Mutations in a minibinder against the putative phosphoesterase FKZ59_04925

The target was the putative phosphoesterase FKZ59_04925 from Bacillales, possibly a single domain of it.

Target sequence: MKLSVVAFPSKKLQDLANTYRKRYDSHYTKITPYITLKEPFDVEESQIEEISNKIKSIADQYGPLEIHASKVSSFFPATNVIYFKIELTEQLQKIHEDLYNKINIGKPKHVFIPHITIARDLTETEHDDIFPQLRMIGINEKEEIDRIHLIYQLEDGSWTTYETYKLTGES

Starting binder sequence: SRLRERLEALRELLQRMQANAQDADGEDENSADFIEELYDSLKVLMSEYDAAGPEEEEGEEGIRVRPRLEMIEERVRRIQQ

All structures and mutational effects described here were predicted computationally, not measured.

The first variant combined p.Glu37Leu and p.Asp50Asn in the binder's second helix. Glu37 had lain against target Phe131 and formed a salt bridge with Arg135, while Asp50 hydrogen-bonded to target His110. Computed binding fell sharply, and the starting design remained the reference. The variant could not be placed reliably, perhaps because both mutations removed negative charge facing a lysine- and arginine-bearing surface.

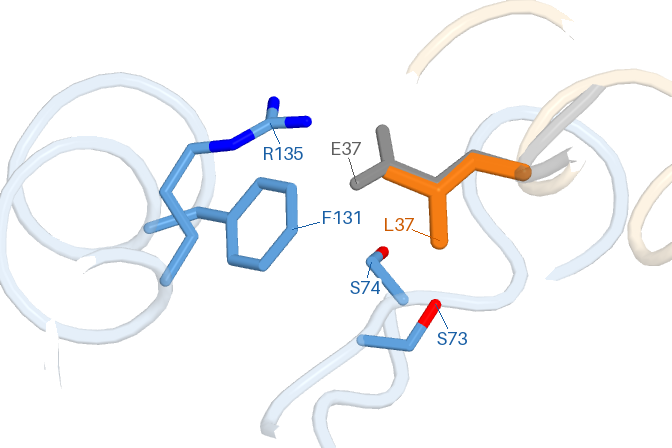
p.Glu37Leu overlaid on the reference pose near target Phe131 and Arg135, with the old side chain gray, the new one orange and target residues blue. Each close-up shows one of several predicted models, with close polar atoms joined by dashes; the description keeps to bonds found in a majority of the models.

Next came p.Asp40Glu and p.Met46Leu, on the same helix. Asp40 had paired with target Lys85, and Met46 only grazed target His110. This variant ranked worse. Leu46 stayed peripheral, but Glu40 lay against target Phe75 without the salt bridge, and binder Asp50 stopped packing on His110. The longer acid may have been poorly placed for Lys85.

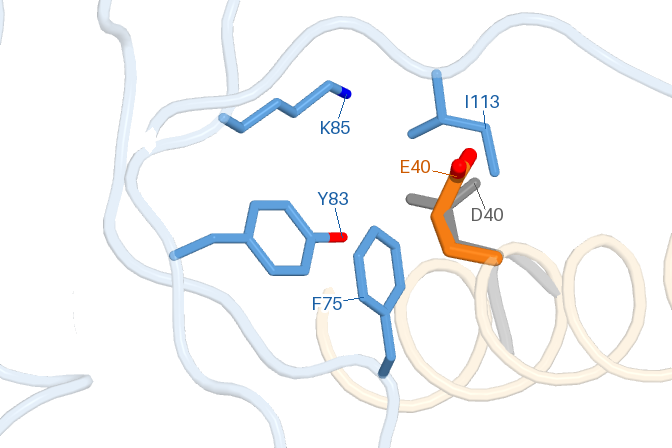
p.Asp40Glu with target Phe75, Tyr83, Lys85 and Ile113.

p.Ser41Val was tried with p.Asp50Glu, at the His110 contact. Ser41, in the second helix, had hydrogen-bonded to the target's loop backbone at Phe75, Phe76 and Ala78. The result was a far poorer predicted binder. Val41 touched that loop without hydrogen bonds, Glu50 had no stable partner, and salt bridges to target Lys71 and Lys85 were lost. Removing the serine hydroxyl may have unseated the helix.

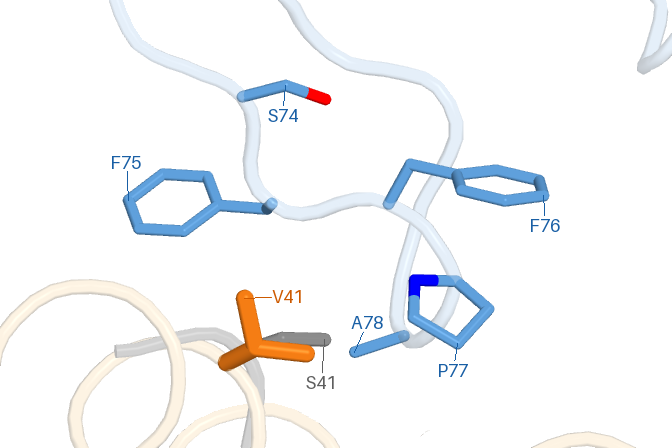
p.Ser41Val beside the target loop from Phe75 to Ala78.

Another variant introduced p.Glu36Tyr and p.Arg68Phe. Glu36 had bridged target Lys71 and Lys85; Arg68, in the third helix, had rested on target Pro77 and Ala78 and hydrogen-bonded to the latter's backbone. It underperformed badly in silico. No dependable complex emerged, plausibly because the aromatic rings could not reproduce those polar interactions.

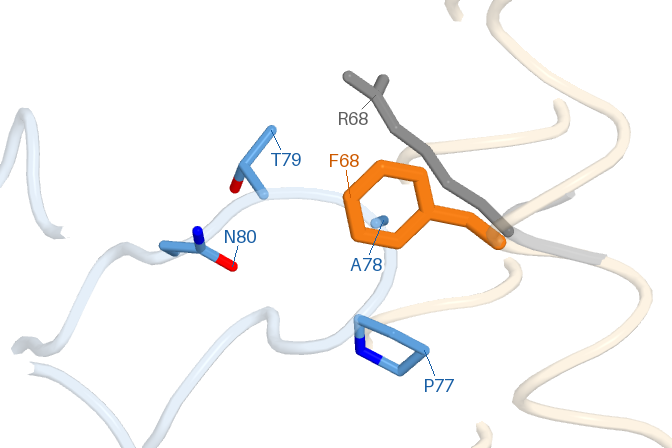
p.Arg68Phe overlaid on the reference pose near target Pro77 and Ala78.

p.Glu37Asp shortened the acid that met target Phe131 and Arg135, while p.Pro67Arg replaced a third-helix residue with no lasting target contact. Computed binding went up, and this variant became the reference. Asp37 switched to a salt bridge with target Lys71 and a hydrogen bond with Ser73. Arg67 and its neighbor Arg68 paired with target Glu124, although binder Glu36 now sat near the like-charged target Glu87. Better charge pairing or removal of a helix-straining proline could explain the gain, and neither mutation was tested alone.

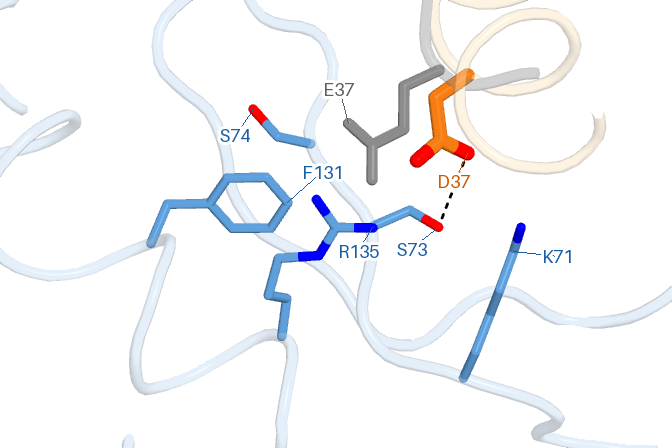
p.Glu37Asp with target Lys71, Ser73, Phe131 and Arg135.

On this background, p.Asp40Phe was combined with p.Asp50Gly. Asp40 had engaged target Lys85 and Ile113, whereas Asp50 no longer held a consistent contact. The pair was predicted to be deleterious. Phe40 packed against target Phe75 and Ile113, but this apparently did not make up for the missing salt bridge. Glycine may also have loosened the helix.

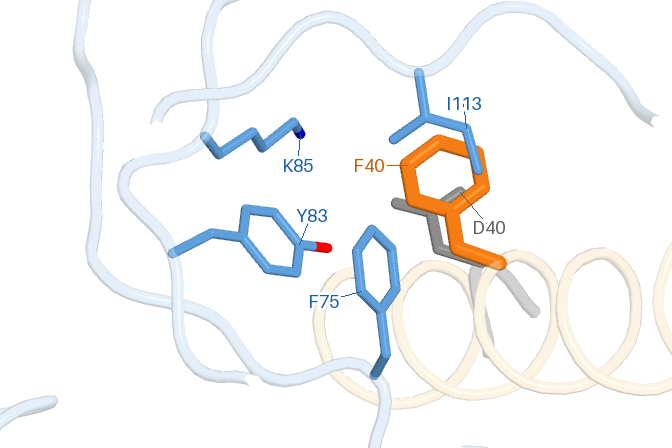
p.Asp40Phe with target Phe75, Lys85 and Ile113.

p.Glu36Gln and p.Asp40Gly changed the binder acids that shared target Lys85, with Glu36 also reaching Lys71. Computed binding dropped steeply. Gln36 managed only a hydrogen bond to Lys85, and Gly40 hardly met the target. Any relief of repulsion from target Glu87 was probably outweighed by the lost attraction to the lysines.

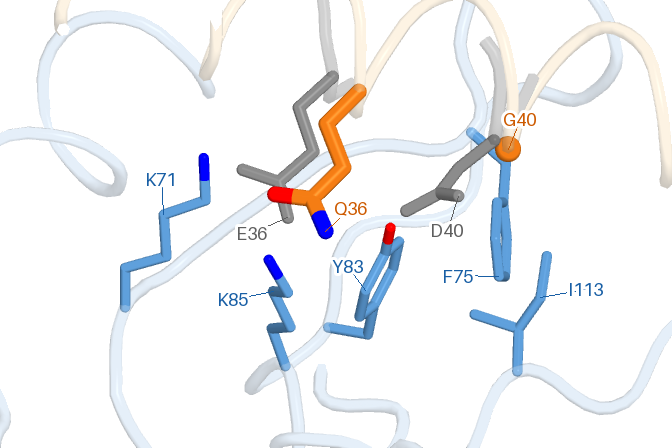
p.Asp40Gly and p.Glu36Gln with target Lys71, Phe75, Lys85 and Ile113.

The next variant carried p.Ser41Leu and p.Ser47Met in the second helix. Ser41 had bonded to the backbone of target Phe75 and Ala78, while Ser47 had no regular partner. It ranked far worse, with no trustworthy binding arrangement. Leucine lacks a hydroxyl and was possibly too large to sit against the loop.

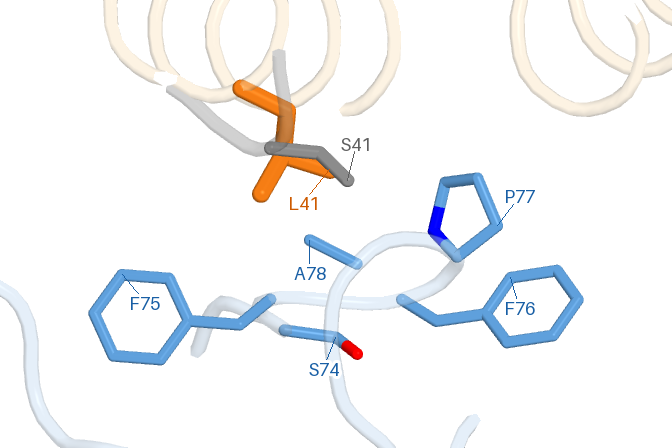
p.Ser41Leu beside target Phe75, Phe76, Pro77 and Ala78.

In the third helix, p.Met71Asp and p.Ile72Thr altered residues that covered target Pro77, with Met71 also touching Phe76. They were predicted to be strongly deleterious. Asp71 retained only Pro77, Thr72 scarcely reached it, and the salt bridges to target Glu124 disappeared, though binder Asp33 gained one with target Arg135. Smaller polar side chains probably suited this nonpolar patch poorly.

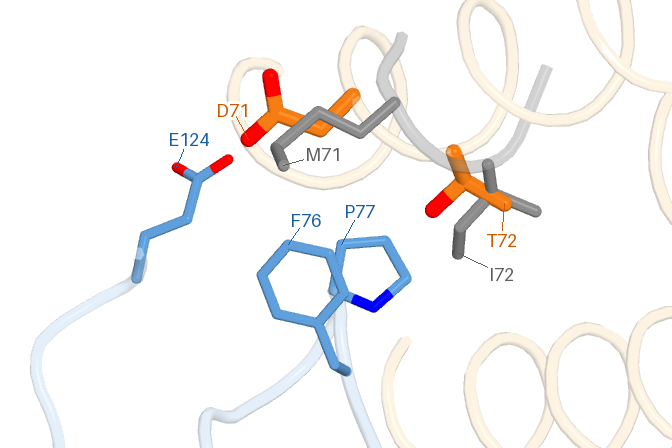
p.Met71Asp and p.Ile72Thr with target Phe76, Pro77 and Glu124.

p.Leu38Tyr and p.Val44Ala followed in the second helix, where Leu38 had brushed target Pro77 and Val44 had nestled against target Phe75 and Ala78. Computed binding went down substantially. Tyr38 packed on Pro77, but Ala44 lost Ala78, and the Glu124 salt bridges broke despite new contacts elsewhere. Redistributing bulk around the loop may have shifted the binder.

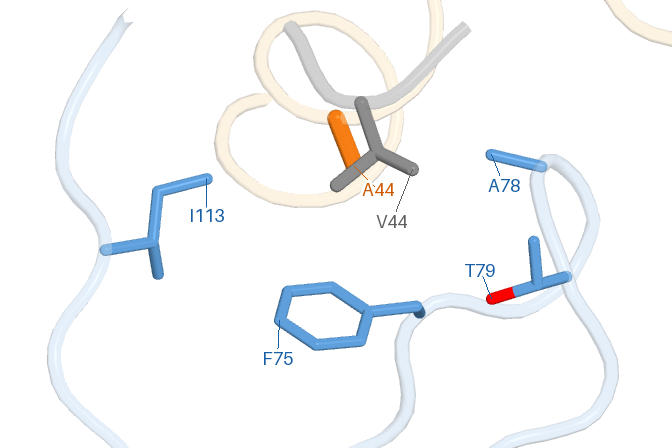
p.Val44Ala with target Phe75, Ala78 and Thr79.

p.Ser41Phe replaced the serine bonded to the target loop, and p.Glu48Ile changed a second-helix residue at the fringe of target Ala78 and Thr79. The variant greatly underperformed the reference in silico. Its position on the target was uncertain, consistent with a ring crowding the serine's site.

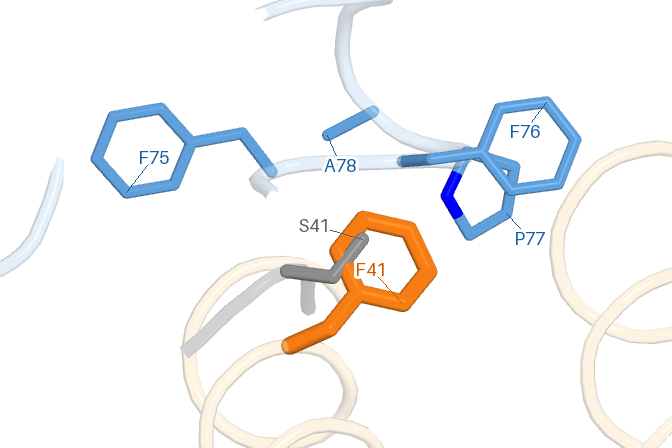
p.Ser41Phe with target Phe75, Phe76, Pro77 and Ala78.

p.Ser41Phe was also paired with p.Arg68Ser. Arg68 had contacted the target's Pro77 backbone, Ala78 and Glu124. This was a much poorer predicted binder, again lacking a credible complex. The shared phenylalanine was a likely cause, leaving the effect of Ser68 unresolved.

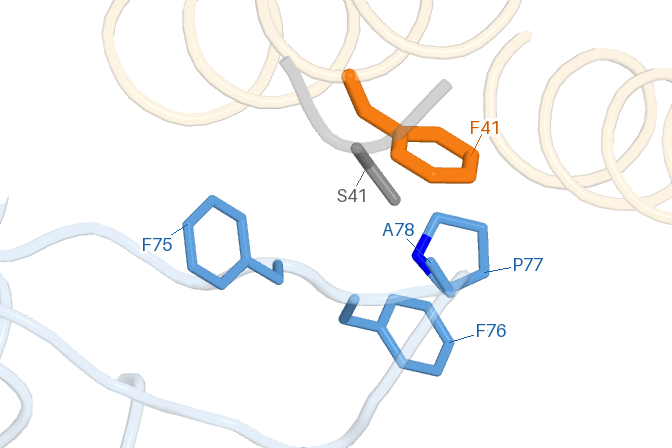
p.Ser41Phe against the target loop from Phe75 to Ala78.

p.Leu38Lys and p.Asp50Lys replaced a leucine marginally touching target Pro77 and an aspartate without a stable partner. The variant ranked much worse. Lys38 hydrogen-bonded to the target's Phe76 backbone, Lys50 found no partner, and binder Arg68 and Arg75 lost target Glu124 and Pro77, respectively. The contacts gave no clear explanation, though added positive charge may have been unfavorable.

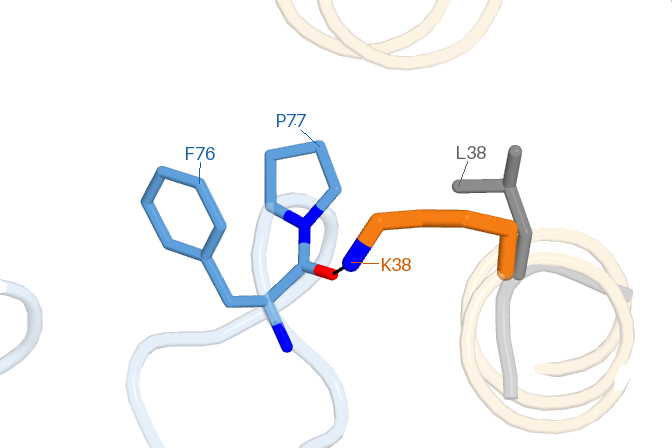
p.Leu38Lys with target Phe76 and Pro77.

p.Ser41Leu, at the loop-binding serine, was then combined with p.Asp50Tyr, at the unengaged aspartate. Computed binding declined severely. No convincing complex was modelled, which again suggested little tolerance for bulk at position 41.

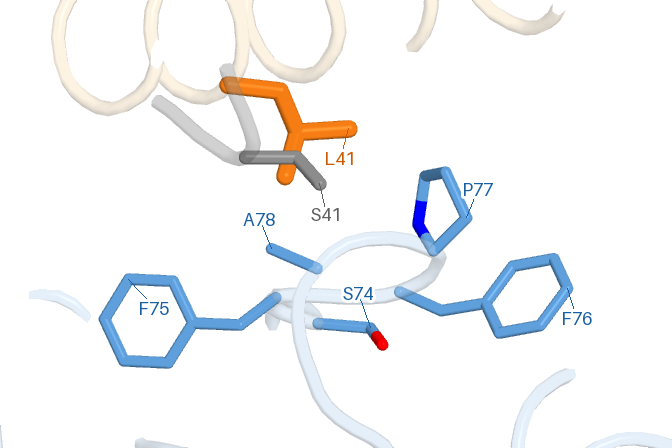
p.Ser41Leu near target Ser74, Phe75, Phe76 and Ala78.

p.Glu48Ile, at the edge of target Ala78 and Thr79, was tried with p.Arg68Lys, at the arginine contacting target Pro77, Ala78 and Glu124. The combination was predicted to be beneficial and became the reference. Ile48 remained marginal. Lys68 packed on Pro77 and Ala78 and hydrogen-bonded to the Ala78 backbone, leaving Glu124 to binder Arg67. Lysine may have fitted the loop better, but the contacts did not establish which mutation helped.

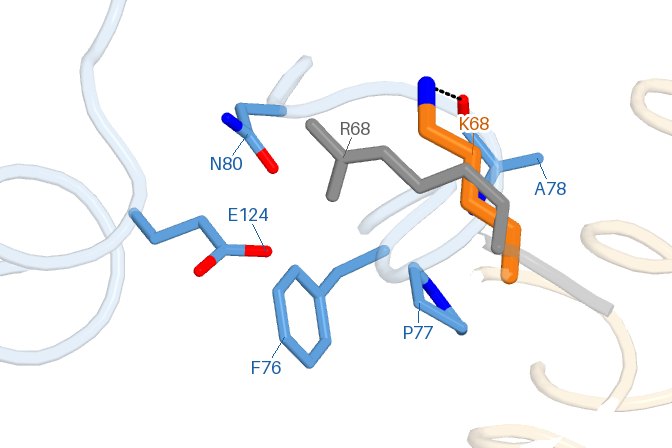
p.Arg68Lys with target Pro77, Ala78 and Glu124.

p.Asp37Val and p.Asp40Glu altered the aspartates that engaged target Lys71 and Ser73, and Lys85 and Ile113, respectively. This variant underperformed in silico and was not retained. Val37 only skimmed the target, and Glu40 again lay on target Phe75 without pairing with Lys85. The lost salt bridges were the likely cost.

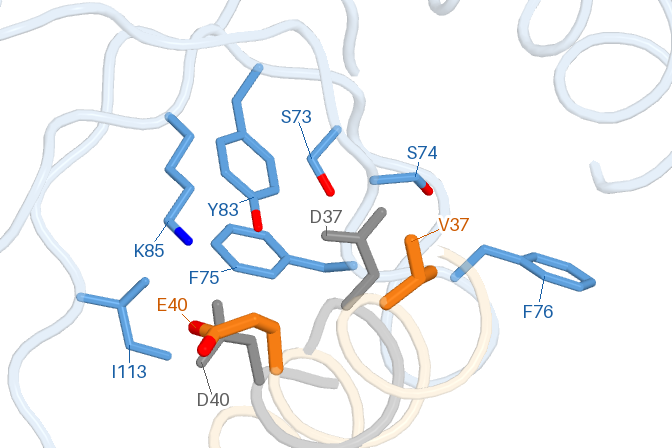
p.Asp40Glu and p.Asp37Val with target Ser73, Phe75, Lys85 and Ile113.

The best design overall carried p.Glu37Asp, p.Glu48Ile, p.Pro67Arg and p.Arg68Lys. It ranked far better than the starting design, with a confidently predicted interface.

Final binder sequence: SRLRERLEALRELLQRMQANAQDADGEDENSADFIEDLYDSLKVLMSIYDAAGPEEEEGEEGIRVRRKLEMIEERVRRIQQ

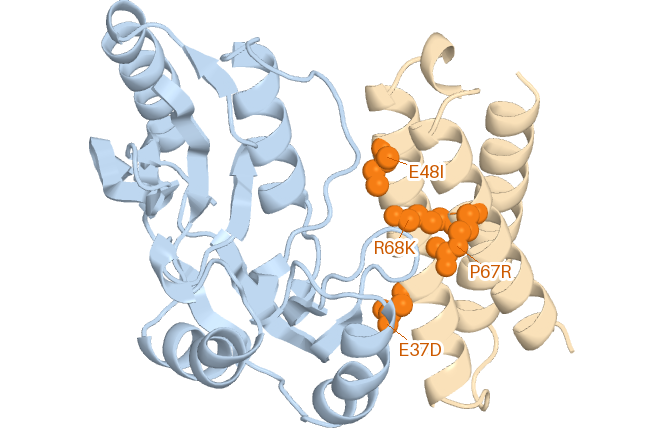
The final complex, with the target pale blue, the binder pale orange and side chains that differ from the start as orange spheres.

The predictions favored a binder that grips the target's Phe75 to Ala78 loop, with complementary charges around it. On the second helix, that meant Asp33, Glu36, Asp37 and Asp40 facing target Lys71 and Lys85, a small hydrogen-bonding serine at 41, and packing from Lys43 and Val44. On the third, it meant Arg67 opposite target Glu124, a long basic side chain at 68, and nonpolar Met71 and Ile72, joined by Arg75, covering target Phe76 and Pro77.

Because mutations came in pairs, these preferences remain inferences. The predictions argued against neutralizing the acids at 36, 37 and 40, lengthening Asp40, or putting a hydrophobic side chain at 41. They also disfavored variants that enlarged Leu38, shrank Val44 or made positions 71 and 72 polar. Asp50 had no stable contact in the best design, yet every variant that replaced it ranked worse, so retaining it is the cautious choice.